# Side-chain substitutions in a nanobody directed at PLK4

The starting design was a 123-residue nanobody modelled against cryptic POLO box 1 of human PLK4, a kinase that controls centriole duplication. It sat with CDR1 and CDR3 along a helical face of the target and reached onto the neighbouring strands and loop. All structures and outcomes described here were computed, and none was verified by experiment.

Target sequence: TLRSITSPLVAHRLKPIRQKTKKAVVSILDSEEVCVELVKEYASQEYVKEVLQISSDGNTITIYYPNGGRGFPLADRPPSPTDNISRYSFDNLPEKYWRKYQYASRFVQLVRSK

Starting design: EVQLVESGGGLVKPGGSLRLSCAASGFFSDFVAMAWFRQAPGKEREFVSAITSSGKTEYARSVKGRFTISRDNAKNSLYLQMNSLRAEDTAVYYCAADLLLSGRPREEDYWYWGQGTLVTVSS

Modelled complex:
């Protein structure tokens, strides 16, 4: 569905974790923010091309494209935000980002269930 | 790290059978949907079959009636029983998994992938 989640994710009081998948790195930061780093492989190197940083209460989503969209080498933490960021509320998140938010929400649910 | 590892591929004669397995391991492996995709040489990767944690199944038209997907949630394992194999079934078969309920056989919805196991159907 377009919106299968009716309330924002909640990442309060979860320990930091960083999980690599084929398409992304999903993490809970020391700040209790949730981060989705979209990854592409280029010349045998992985680059972070798009970042969604989600507040611990799930209501604020900050989106940026590292290195002007050219990507930043994958590291042990998300790239720093750039000057050219987009920020949305949960209620107004554009459709193109919603599935990435859903993945973050499901990830948080699974971490909490441990 | 979460991993999907396929096994069971090999060489088989037309009309024969193979059973593919995929084991999921790592921090968590409670996937809502698991699926098989395949890619023949020179062709695009195509959907084969999917199964949800509740047991709902989907099959590509070309394999329905010949292939049976199943999963063992306790072992975090996915299986594909392939019967009545044909030359056109020759491909690398990939295990894929999704944390969200997927209503579509779209490969972009699956974030977790195995490395594949080769099935060759030849006389």
């Amino acid at each position: 569905t377009l919106r299968s989640i009716t309330s924002p994710l909640v990442a309060h009081r979860l320990k930091p974790i960083r999980q690599k998948t084929k398409k992304a790195v999903v993490s809970i930061l020391d700040s209790e923010e949730v981060c989705v780093e979209l990854v592409k492989e280029y010349a045998s190197q992985e680059y972070v091309k798009e970042v969604l940083q989600i507040s611990s209460d799930g209501n604020t989503i900050t989106i940026y494209y590292p290195n002007g969209g050219r990507g930043f080498p994958l590291a042990d933490r998300p790239p720093s935000p750039t000057d050219n960021i987009s920020r949305y509320s949960f209620d107004n998140l554009p459709e193109k980002y919603w599935r990435k938010y859903q993945y973050a929400s499901r990830f948080v649910q699974l971490v909490r269930s441990k | 790290e979460v991993q999907l590892v396929e096994s069971g591929g090999g060489l088989v004669k037309p009309g024969g059978s193979l059973r593919l397995s995929c084991a999921a391991s790592g921090f968590f492996s409670d996937f809502v949907a698991m699926a098989w995709f395949r890619q023949a040489p020179g062709k695009e990767r195509e959907f084969v079959s999917a199964i949800t944690s509740s047991g709902k199944t989907e099959y590509a038209r070309s394999v329905k009636g010949r292939f049976t997907i199943s999963r063992d949630n306790a072992k975090n394992s996915l299986y594909l029983q392939m019967n009545s194999l044909r030359a056109e079934d020759t491909a690398v078969y990939y295990c894929a998994a999704d944390l969200l309920l997927s209503g579509r056989p779209r490969e972009e919805d699956y974030w977790y992938w195995g490395q594949g196991t080769l099935v060759t159907v030849s006389s």

Residues are numbered sequentially along each chain, without an antibody numbering scheme. In CDR1, F27 lay against target I17 and K114, and F28 against target F107 and L110. In CDR3, L99 and L100 covered the helix around target Y103, while D98 and D109 formed salt bridges with target R99. Binder W111 rested among target K23, A24, V36, L38 and Y103, its backbone hydrogen-bonded to that of target K22. Each variant was made from, and compared with, the best design so far, termed the working design.

1. The predicted effect of D109E was neutral, and the starting design was retained. Glutamate preserved the salt bridge with target R99 but lost a backbone hydrogen bond to it. The flexible arginine could apparently accommodate either length of acidic side chain.

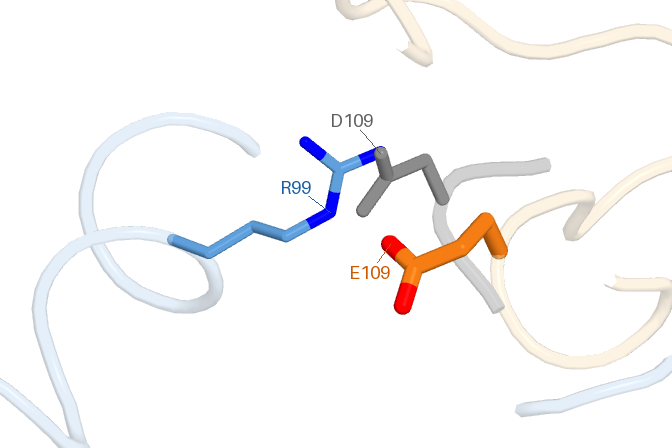
Binder D109E beside target R99, with the old side chain in gray, the new one in orange and the target in blue. Only one of the repeated predictions is pictured each time, with dashes for its possible hydrogen bonds; the text counts only contacts that most of the models share.

2. F28Y had a positive predicted effect and entered the working design. Tyrosine kept the contacts with target F107 and L110 and extended to I17, Q19, V111 and K114, while binder D30 gained a backbone hydrogen bond to target R106. Broader coverage of this largely nonpolar patch may have contributed.

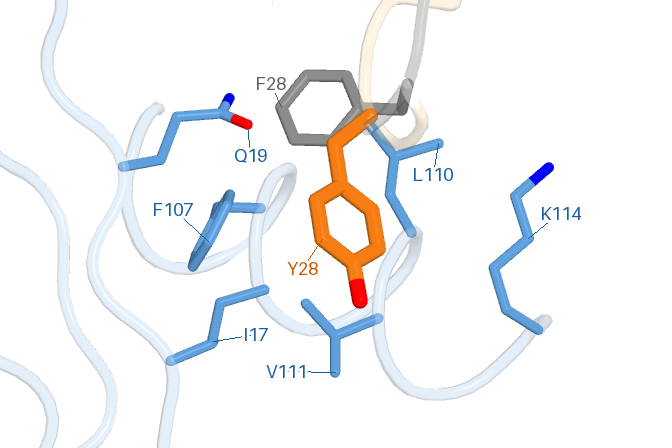
Binder F28Y among target I17, Q19, F107, L110, V111 and K114.

3. For W111I, the predicted effect was strongly negative, and tryptophan stayed. It had bridged the target's strands and helical Y103, with backbone hydrogen bonds to T21 and K22. With isoleucine, the nanobody could not be placed reliably, perhaps because a small branched side chain could not fill the space occupied by the indole ring.

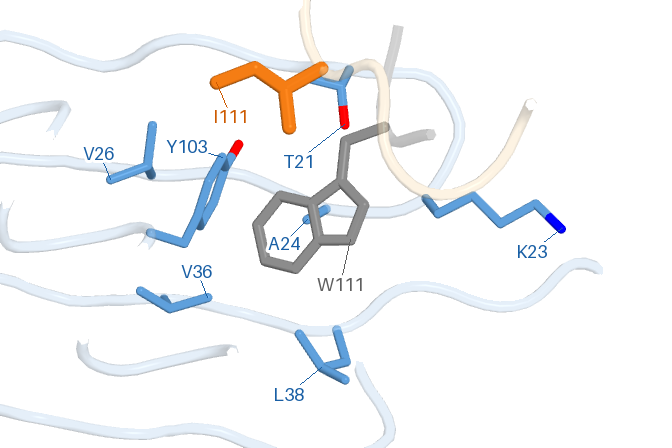
Binder W111I with target T21, K23, A24, V26, V36, L38 and Y103.

4. D109R was discarded after a large negative predicted effect. Aspartate had held target R99 through a salt bridge and a backbone hydrogen bond, whereas the variant had no dependable binding arrangement. Since glutamate had been tolerated, repulsion between the arginines was a plausible cause.

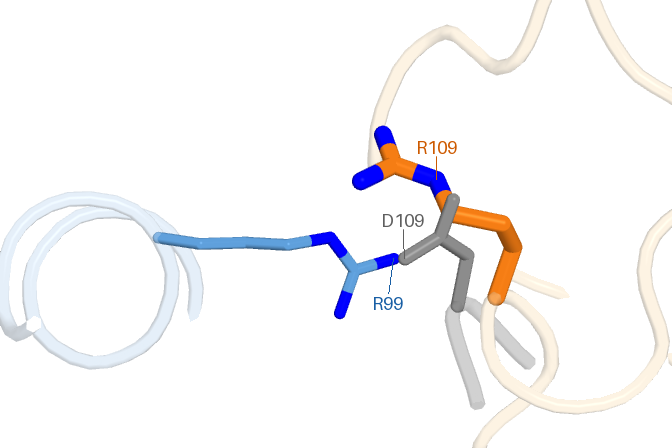
Binder D109R and target R99.

5. The substitution L100I was negative in its predicted effect and was not adopted. Both isomers touched target R99, Q102, Y103 and R106. Elsewhere, binder D109 lost its backbone hydrogen bond to target R99, but binder E1 and Y112 gained contacts, so the interface offered no clear explanation.

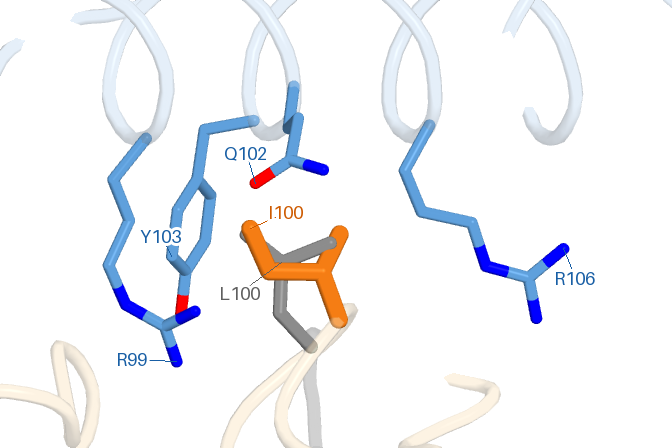
Binder L100I against target R99, Q102, Y103 and R106.

6. Together, L99I, L100I, L101E and D109E gave a positive predicted effect, and all four were carried forward. Binder I99 retained leucine's contacts with target Y103, R106 and L110, and added F107 and a backbone hydrogen bond to R106. Binder E101 made a backbone hydrogen bond to target R99, which leucine had only grazed. Binder I100 kept the same partners, while E109 stayed against target R99 without the salt bridge. Neither L100I nor D109E had helped alone, suggesting that the gain came from the other substitutions or from the combination.

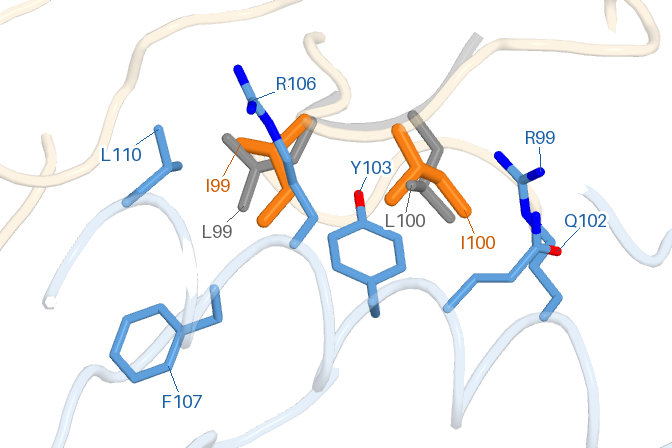
Binder L99I and L100I with target R99, Q102, Y103, R106, F107 and L110.

7. Combining Y28L, V32E, S54G and G103R made essentially no predicted difference, leaving the working design unchanged. Binder L28 gave up target I17 and V111 and picked up Q19, and binder E32 formed a new salt bridge with target R106. Binder positions 54 and 103 made no lasting contact before or after. Gains and losses may have cancelled.

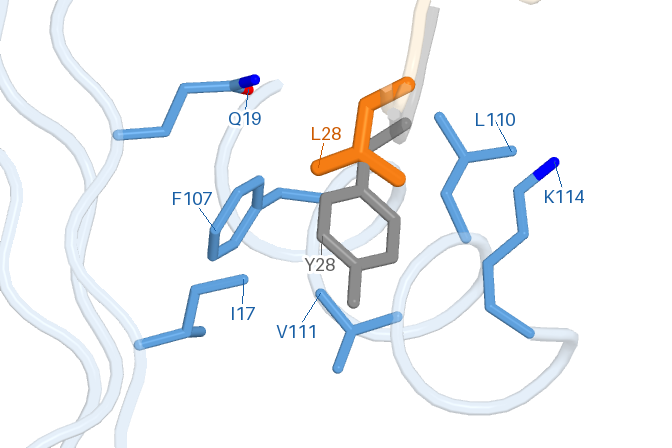
Binder Y28L near target I17, Q19, F107, L110, V111 and K114.

8. W111D produced a strongly negative predicted effect and was rejected. Tryptophan had been surrounded by target residues including A24, V26, V36, L38 and Y103, and no credible complex emerged with aspartate. As isoleucine had also failed, the site probably required ring bulk as well as hydrophobicity.

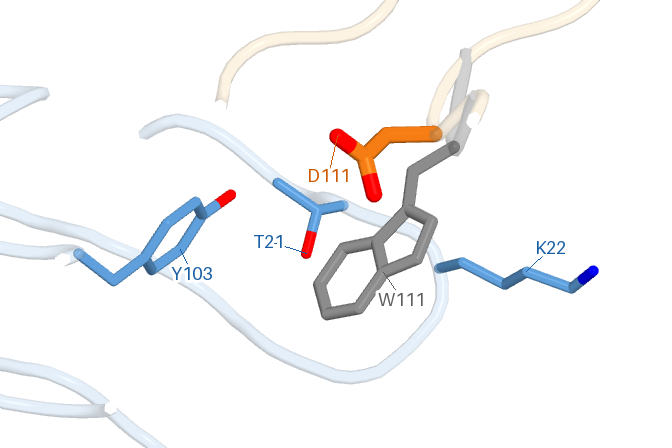
Binder W111D with target T21, K22 and Y103, the old binder superimposed on the new pose.

9. Made alone, Y28L had a slightly positive predicted effect and was kept. Leucine held target F107, L110, V111 and K114 and released I17, while neighbouring binder F27 gained contacts with target I17 and K114. An aromatic ring thus seemed unnecessary at position 28, provided the nonpolar patch remained covered.

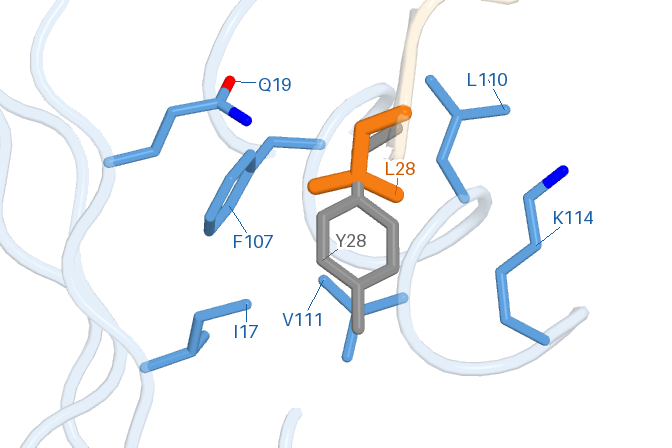
Binder Y28L with target I17, Q19, F107, L110, V111 and K114.

10. With L28G, the predicted effect was large and negative, so leucine remained. Glycine made no stable contact with the patch that leucine had covered. Binder F27 left target I17 for F107 and L110, and binder D30 lost its salt bridge with target K114. This rearrangement apparently could not replace the missing side chain, and glycine may also have loosened CDR1.

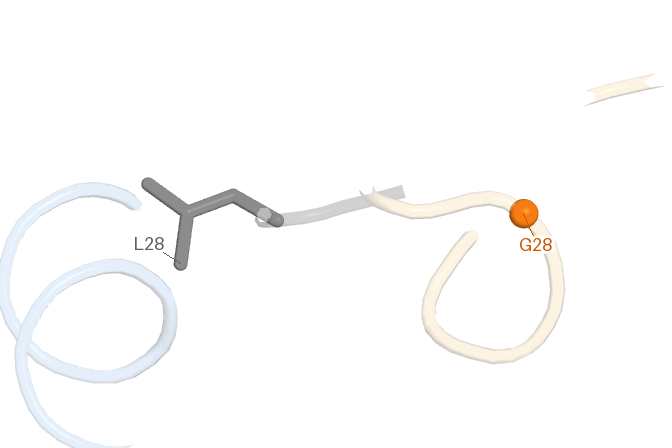
Binder L28G, the old binder superimposed on the new pose, with no target residue near enough to draw.

11. The variant carrying D98W, S102Q, E107A and E108W showed a strongly negative predicted effect and was dropped. Binder D98 had formed a salt bridge with target R99, whereas the other three had only brushed target R99 or K23. The new complex was too uncertain to interpret. Removing three acids near basic target residues, or adding two bulky rings, could have been responsible.

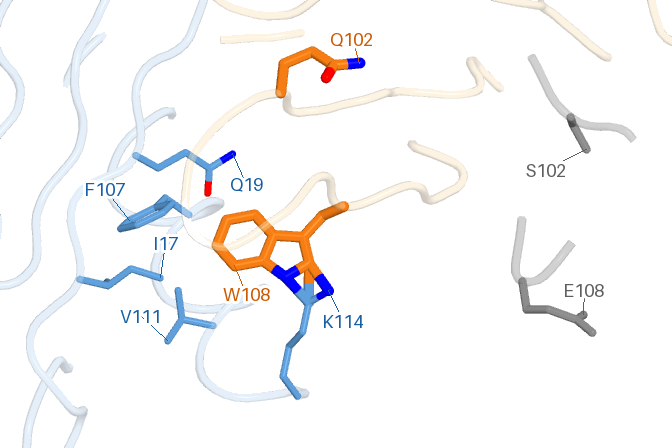
Binder E108W and S102Q with target I17, Q19, F107, V111 and K114, the old binder superimposed on the new pose.

12. The joint predicted effect of F27L, E109Y, W111V and Y112T was strongly negative, and none was retained. The original residues had touched target I17 and K114, paired with R99, filled the site beside V36 and hydrogen-bonded to Q19, respectively. No trustworthy placement was found for the variant. Given the earlier results, losing tryptophan may have sufficed, although its contribution was not isolated.

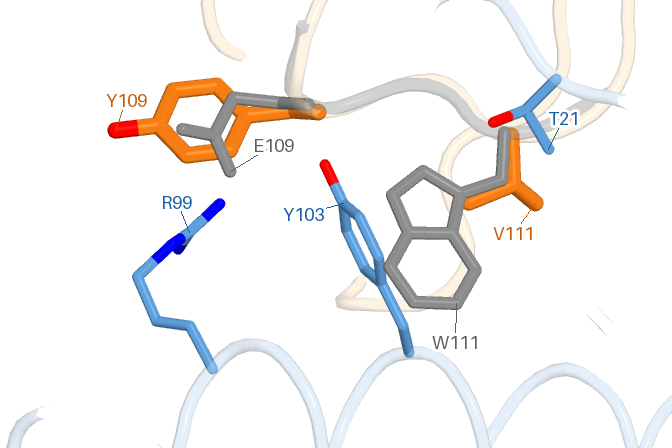
Binder W111V and E109Y with target T21, R99 and Y103, the old binder superimposed on the new pose.

13. E101P was neutral in the prediction, and glutamate stayed in place. Proline preserved the backbone hydrogen bond to target R99, suggesting that this position acted through its main chain and had little need of a charge.

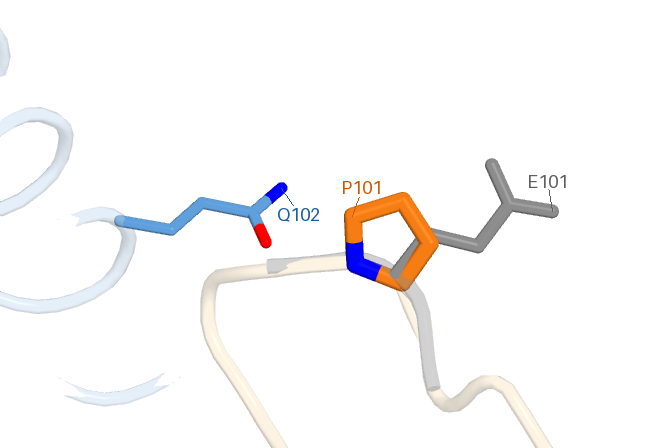
Binder E101P beside target Q102.

14. D98S yielded a positive predicted effect and joined the working design. Aspartate's salt bridge with target R99 disappeared, serine made no persistent contact, and binder E109 lost some contact with that arginine while keeping its salt bridge. These losses did not explain the gain. Possibly a second acid cost more to strip of water than its pairing returned.

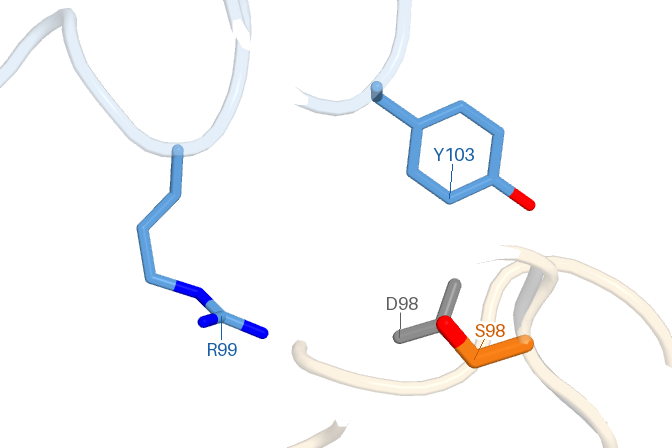
Binder D98S with target R99 and Y103.

15. The reversion I100L had a slightly negative predicted effect, so isoleucine was retained. Leucine added target R99 to the existing contacts with Q102, Y103 and R106. Among other shifts, binder W111 lost target L38 and binder Y112 lost target Y103. Because leucine had been preferred in variant 5, the choice of isomer appeared to depend on the surrounding loop.

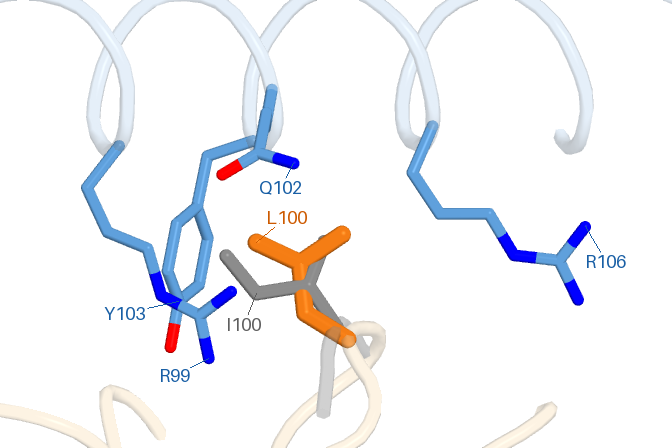
Binder I100L against target R99, Q102, Y103 and R106.

The best design overall was variant 14, which differed from the start by F28L, D98S, L99I, L100I, L101E and D109E. Their combined predicted effect was strongly positive, although confidence in the modelled interface was only moderate.

Final design: EVQLVESGGGLVKPGGSLRLSCAASGFLSDFVAMAWFRQAPGKEREFVSAITSSGKTEYARSVKGRFTISRDNAKNSLYLQMNSLRAEDTAVYYCAASIIESGRPREEEYWYWGQGTLVTVSS

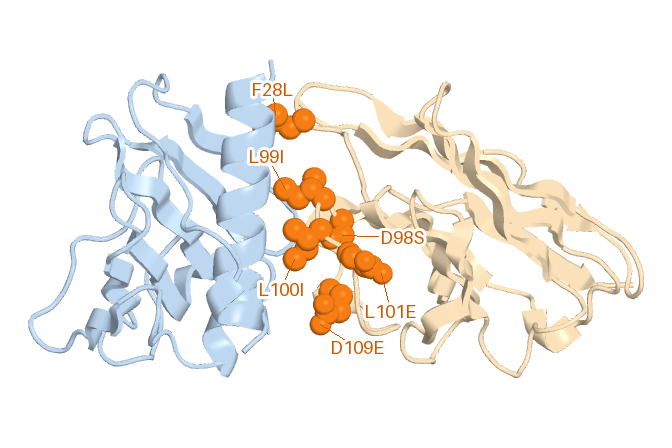
The final complex, with the target in pale blue, the binder in pale orange and side chains that differ from the start as orange spheres.

For this target, the predictions favored three nonpolar contact regions on the binder. These were tryptophan at 111, between the target's strands and Y103; a substantial hydrophobic side chain at 28, preferably leucine, against target F107, L110 and V111; and aliphatic residues at 99 and 100 along the helix, both isoleucine in the final loop. They also favored an acid at binder position 109, facing target R99, and serine over aspartate at 98, while 101 accepted glutamate or proline. The changes to avoid were a smaller side chain at 111, glycine at 28 and a positive charge at 109.